The target is hydrogenase maturation factor HypA from Thermodesulfobacteriota.

Target sequence: MHEMSLVQGLIEQLVALAAEHDKQRILTVTVDIGPLSGVAIDSFQFAFDILSKENNLTNEASLTIINSPATFRCVQCGHEESAAVRPDQCSKCQESLLIPEGGDAITLNQVELE

Starting minibinder sequence: QEPEYEVYLYRDGDGNPRFKIAEIEPDGRIIIFDVFPMPDGFPKSYQVKKFKSFDEALEEAEKILNQ

In silico complex, binder last:
């Protein structure tokens, strides 16, 4: 499953981060899942709940998922709007073509370690 | 007692310079902010400087990245 692979990669990154800072346990993890990423939040959370229990570093960690809106830029007038879904029309000039900037990434925002 | 802040520099998977901020709690926990996009590799980083406030740490990190 796609989300299982993403979470496996996340746990590998958490292990590396803990080693860099000489820490032994992950307490909290905050992930920003972009609205254009194609990742199902519930599936990501479910995969984390399963895979995190297989590692002593992460077995008590709590995951927080946030959804920052994407920025859409009008090709006609350059107006930018923040939204989870591409607007049908630019609010300034009514142009229907708006191009997203970002919003397709999954970002590891914050990690608390001890 | 108040937390301390450290700024670390690293290069992401595309070679671009990035930073992270470590907030060091008096009890020894740390909180890492502005970590990298997933599923990126975890790059080597190095400590730049220590600060007494998050805003000072962020300001310095932004100066370094903007030249």
């Amino acid at each position: 499953m796609h989300e299982m692979s993403l979470v496996q990669g996340l746990i590998e990154q958490l292990v590396a981060l803990a080693a860099e800072h000489d820490k032994q346990r992950i307490l909290t993890v905050t992930v920003d899942i972009g609205p254009l990423s194609g990742v199902a939040i519930d599936s990501f959370q479910f995969a984390f709940d399963i895979l995190s229990k297989e590692n002593n570093l992460t077995n008590e960690a709590s995951l927080t998922i946030i959804n920052s809106p994407a920025t859409f830029r009008c090709v006609q007038c350059g107006h930018e709007e923040s939204a989870a879904v591409r607007p049908d029309q630019c609010s300034k000039c009514q142009e229907s073509l708006l191009i997203p900037e970002g919003g397709d990434a999954i970002t590891l925002n914050q990690v608390e370690l001890e | 007692q108040e937390p301390e802040y450290e700024v670390y520099l690293y290069r992401d998977g595309d070679g671009n310079p990035r930073f992270k901020i470590a907030e060091i709690e008096p009890d020894g926990r740390i909180i890492i902010f502005d970590v990298f996009p997933m599923p990126d590799g975890f790059p080597k980083s190095y400590q730049v400087k220590k600060f007494k406030s998050f805003d000072e740490a962020l300001e310095e990190a932004e100066k370094i990245l903007n030249q």

All structures and binding outcomes described here are computed rather than measured.

## Mutant 1

The binder receives p.Val35Leu; predicted target binding is enhanced. In this loop position, valine only grazes target Thr107, Leu108 and Asn109, and leucine only grazes Thr107, so the contacts do not explain the gain. The mutant becomes the current lead.

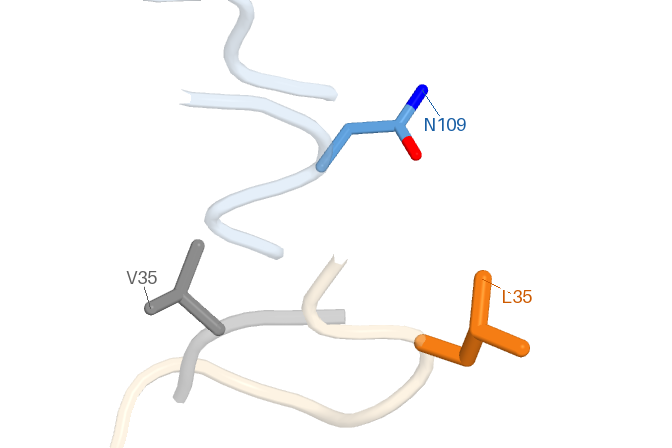
Replacement p.Val35Leu near target Asn109, with the old side chain gray, the new one orange and target residues blue. Dashes in these pictures mark polar contacts in a single prediction; the text counts only contacts that most of the models share.

## Mutant 2

Per the model, p.Phe33Thr with p.Ser45Asn probably lowers affinity. In the current lead, Phe33 on the third strand rests against target Gln110, and loop residue Ser45 hydrogen-bonds to target Glu20. The mutant cannot be placed reliably on the target, leaving its contacts unknown. Neither replacement is kept.

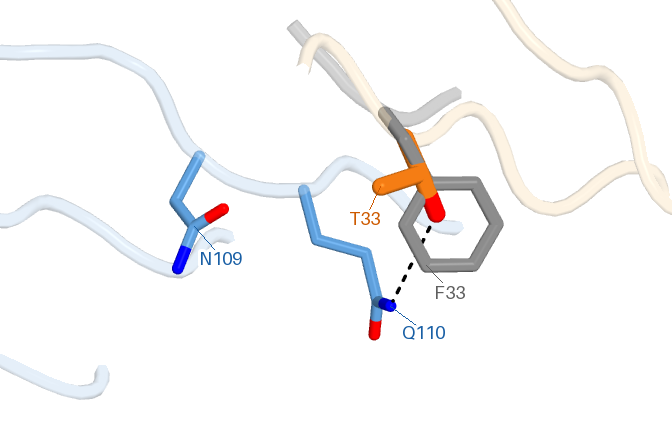
Replacement p.Phe33Thr with target Asn109 and Gln110.

## Mutant 3

The p.Pro37Asn, p.Met38Leu variant is predicted to bind less strongly than the current lead and is dropped. Binder position 37 trades packing against target Ala105 for a hydrogen bond to Thr107. Binder Leu38 keeps methionine's backbone bond and packing with target Ile106 but touches Leu10 instead of Leu108. Polar asparagine may suit this hydrophobic area poorly, although its effect is not isolated.

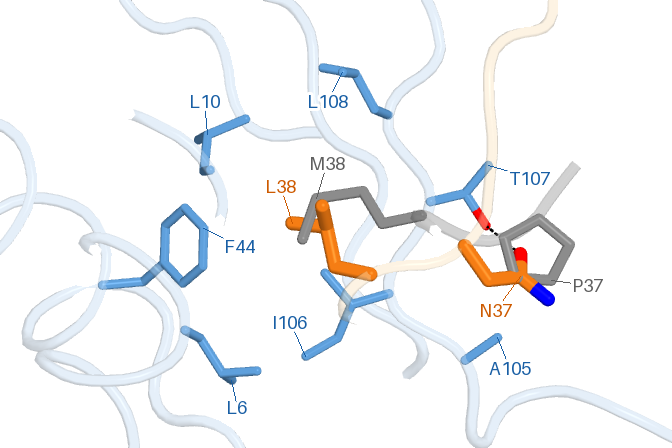
Replacements p.Pro37Asn and p.Met38Leu with target Leu10, Ala105, Ile106, Thr107 and Leu108.

## Mutant 4

With p.Phe33Tyr and p.Pro37Phe in place, the binder is expected to outbind the current lead. Binder Tyr33 still lies against target Gln110, while Phe37 exchanges proline's contact with target Ala105 for Leu6, Leu10 and Ile106. Binder Leu35 gains packing and a backbone bond with target Leu108, whereas binder Met38 releases target Ile106. Covering the hydrophobic patch plausibly contributes. Both replacements are carried forward.

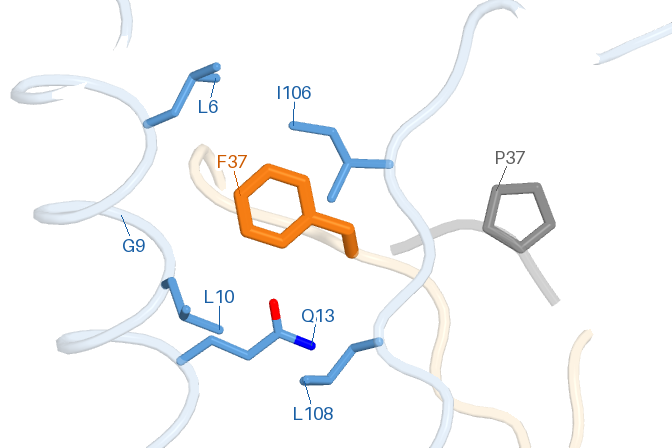
Replacement p.Pro37Phe with target Leu6, Leu10 and Ile106.

## Mutant 5

Against the current lead, the p.Ile31Leu, p.Phe37Tyr variant roughly ties on predicted affinity. Binder strand residue 31 still contacts target Gln110 and Glu112. Binder Tyr37 preserves the ring's packing and adds a hydrogen bond to the backbone of target Leu6, without evident net benefit. The lead is unchanged.

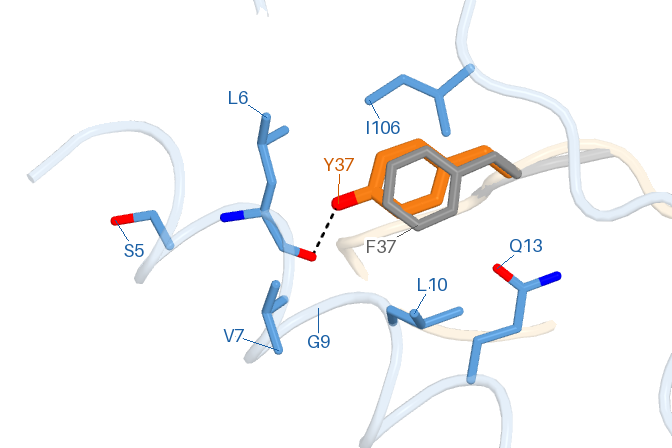
Replacement p.Phe37Tyr with target Leu6, Leu10 and Ile106.

## Mutant 6

Summary for p.Gly28Ala, p.Leu35Thr and p.Phe37Ile: a roughly neutral change in computed binding. Binder Ala28 retains the backbone hydrogen bond to target Lys23. Binder Thr35 loses leucine's packing and backbone bond, while Ile37 contacts target Leu10, Phe44 and Ile106, bonding to the last through the backbone. These gains and losses may cancel. None of the replacements is retained.

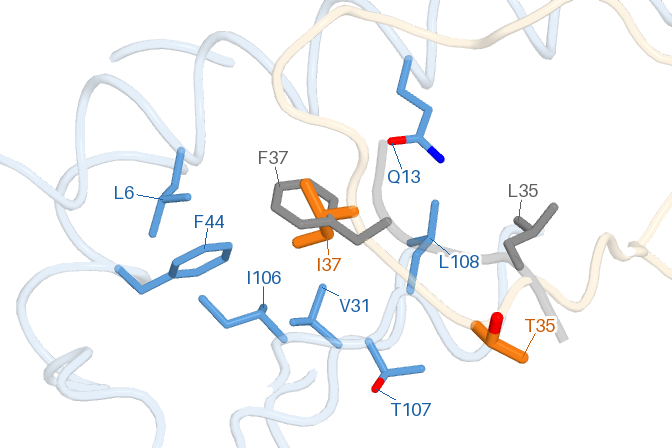
Replacements p.Leu35Thr and p.Phe37Ile with target Phe44, Ile106, Thr107 and Leu108.

## Mutant 7

The binder receives p.Tyr8Lys and p.Phe42His; predicted target binding is diminished. On the binder's first strand, Lys8 keeps tyrosine's contact with target His21 and adds a salt bridge to Glu20. Binder loop residue 42 shifts from target Gln13 to Ala16, and binder Lys20 loses its hydrogen bond to target His21. The new bridge apparently fails to compensate, and the pair is dropped.

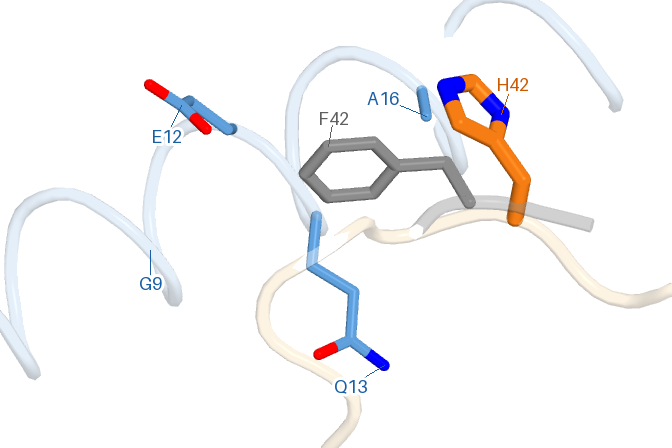
Replacement p.Phe42His with target Gln13 and Ala16.

## Mutant 8

Per the model, p.Arg29Met with p.Ile31Val probably leaves affinity about the same. Binder Met29 gives up arginine's salt bridge to target Glu112 and most contact with Leu27, while binder Val31 still meets target Gln110 and Glu112. That bridge therefore seems dispensable here. The current lead stands.

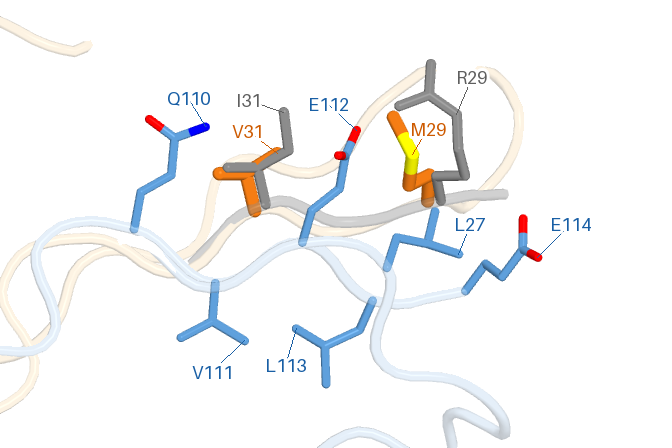
Replacements p.Arg29Met and p.Ile31Val with target Leu27, Gln110 and Glu112.

## Mutant 9

The p.Tyr8Arg, p.Phe36Leu variant is predicted to bind more strongly than the current lead and replaces it. Binder Arg8 stays against target His21 and adds packing and a salt bridge with Glu20. Binder Leu36 keeps the backbone hydrogen bond to target Gln13, and binder Asp34 gains one to target Leu108. Charge pairing may help, but Lys8 also formed that bridge, so arginine's shape or the accompanying replacements probably matter too.

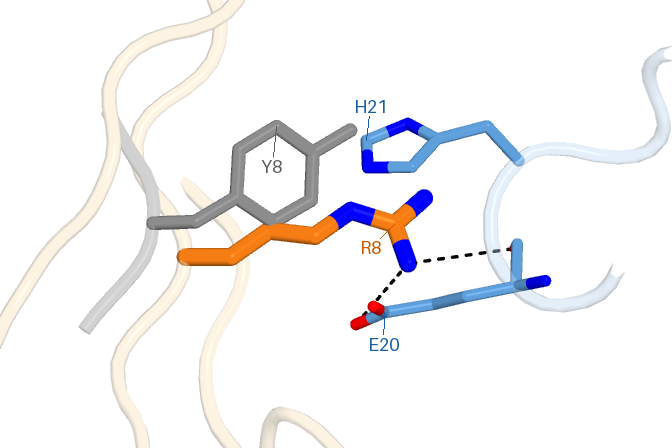
Replacement p.Tyr8Arg with target Glu20 and His21.

## Mutant 10

With p.Arg29Met and p.Ser45Asp in place, the binder is expected to underperform the current lead by a wide margin. No dependable bound structure emerges, and the pair is discarded. Because Met29 was tolerated earlier, suspicion falls on binder position 45: serine hydrogen-bonds to target Glu20, whereas aspartate would bring like charges together.

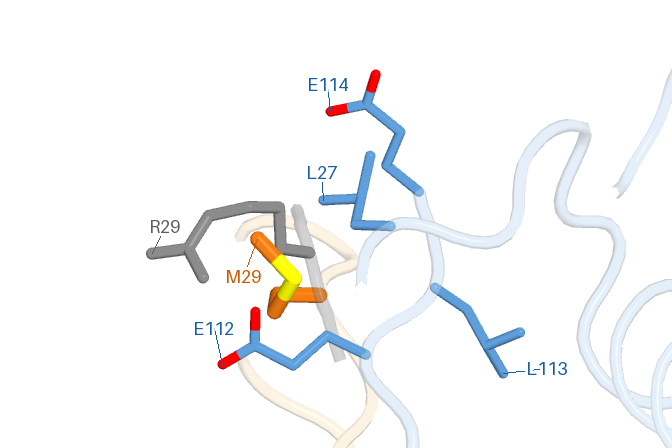
Replacement p.Arg29Met with target Leu27 and Glu112.

## Mutant 11

Against the current lead, the p.Asp14Lys, p.Lys20Tyr, p.Ile30Val variant wins on predicted affinity. Binder loop position 14 makes no persistent target contact in either form. On the binder's second strand, Tyr20 exchanges lysine's salt bridge to target Glu20 for packing against Leu17 and His21 and a hydrogen bond to His21. Binder Val30 loses contact with target Lys23 but stays paired with Leu113. The ring's fit against the target helix is a plausible, unisolated cause. All three replacements are carried forward.

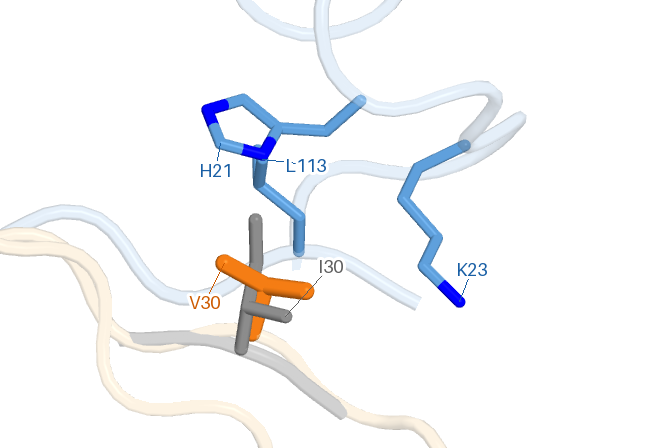
Replacement p.Ile30Val with target His21, Lys23 and Leu113.

## Mutant 12

Summary for p.Arg8Gln and p.Tyr20Asn: a large setback in computed binding. Binder Gln8 hydrogen-bonds to target His21 but lacks arginine's bridge to Glu20. Binder Asn20 loses all of tyrosine's contacts, presumably because it is too short. The grip on the target helix seems to loosen at both sites, and neither replacement is kept.

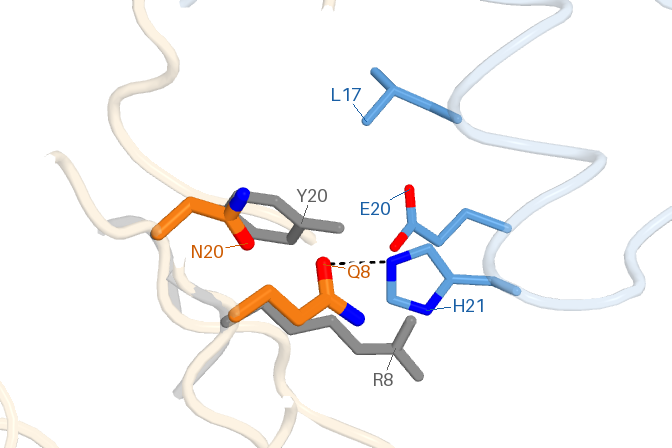
Replacements p.Arg8Gln and p.Tyr20Asn with target Leu17, Glu20 and His21.

## Mutant 13

The binder receives p.Phe37His and p.Met38Asn; predicted target binding is sharply diminished. Binder His37 still touches target Leu10 and Ile106 and gains a backbone bond to the latter, but loses Leu6 and Leu108. Binder position 38 keeps its backbone bond to target Gln13. A more polar ring on the hydrophobic patch is the likelier liability. The current lead stands.

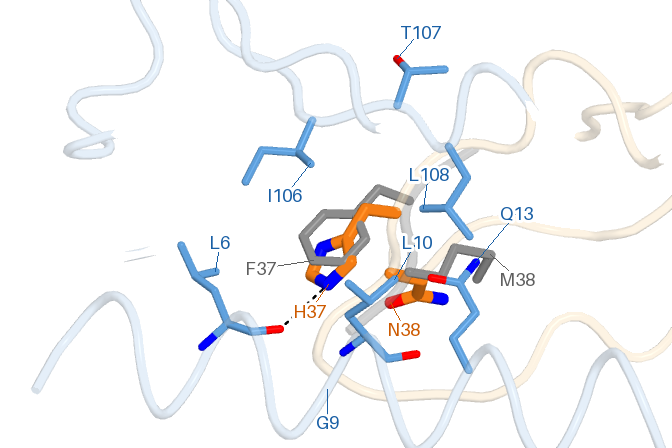
Replacements p.Phe37His and p.Met38Asn with target Leu6, Leu10, Gln13, Ile106 and Leu108.

## Mutant 14

Per the model, p.Met38Tyr with p.Phe42Gln probably has little effect on affinity. Binder Tyr38 adds packing to the existing backbone bond with target Gln13. Binder Gln42 replaces ring contacts on target Gln13 and Ala16 with a hydrogen bond to Gln13 and contact with Leu17. The exchange appears balanced and is not adopted.

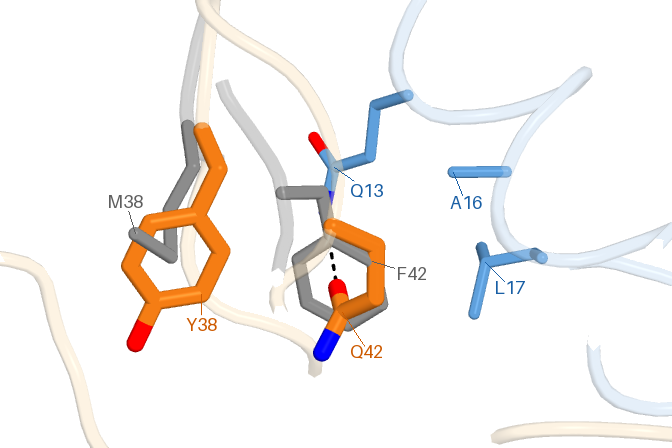
Replacements p.Met38Tyr and p.Phe42Gln with target Gln13, Ala16 and Leu17.

## Mutant 15

The p.Ile32Thr, p.Asp34Gln variant is predicted to bind about as strongly as the current lead and is not kept. Binder Thr32 retains contact with target Leu17 but loses His21. Backbone bonds persist from binder position 32 to target Val111 and from position 34 to target Leu108 and Asn109, which may explain the tolerance.

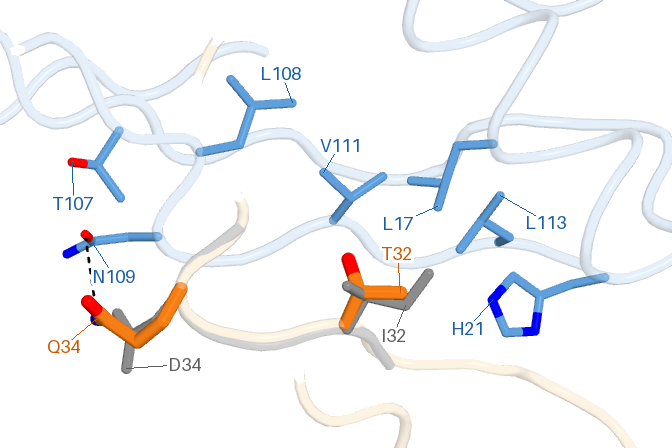
Replacements p.Ile32Thr and p.Asp34Gln with target Leu17, His21, Leu108, Asn109 and Val111.

## Mutant 16

With p.Arg8Gln and p.Leu36Phe in place, the binder is expected to underperform the current lead. Binder Gln8 loses arginine's bonds to target Glu20 and only brushes His21, while binder position 36 keeps its backbone bond to target Gln13. This suggests that losing arginine is costly, and that losing Tyr20 deepens the drop in mutant 12. The pair is dropped.

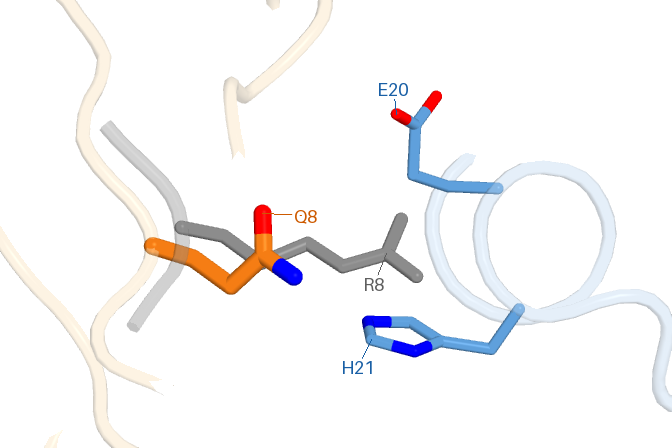
Replacement p.Arg8Gln with target Glu20 and His21.

## Final design and target preferences

The best design is mutant 11, which carries p.Tyr8Arg, p.Asp14Lys, p.Lys20Tyr, p.Ile30Val, p.Phe33Tyr, p.Val35Leu, p.Phe36Leu and p.Pro37Phe. It is predicted to bind far better than the starting design, with a confidently modelled interface.

Final sequence: QEPEYEVRLYRDGKGNPRFYIAEIEPDGRVIIYDLLFMPDGFPKSYQVKKFKSFDEALEEAEKILNQ

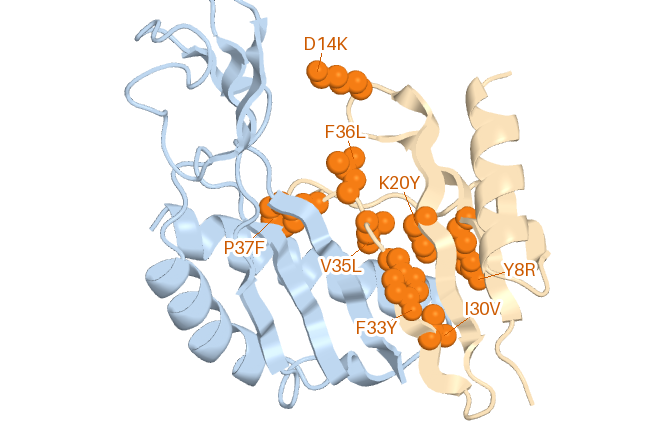
The final complex, with the target pale blue, the binder pale orange and side chains that differ from the start as orange spheres.

The predictions favor backbone pairing of binder positions 30, 32, 34 and 35 with the target strand from Leu108 to Leu113, where several side-chain changes are tolerated. At binder position 37, they favor a sizeable, largely hydrophobic residue over target Leu6, Leu10 and Ile106: phenylalanine, with tyrosine or isoleucine as plausible alternatives. Facing target Leu17, Glu20 and His21, they favor binder arginine at 8, tyrosine at 20 and serine at 45.

They disfavor asparagine or histidine at binder position 37, glutamine at 8, asparagine at 20, and asparagine or especially aspartate at 45. These preferences come from combined replacements, so each remains an inference.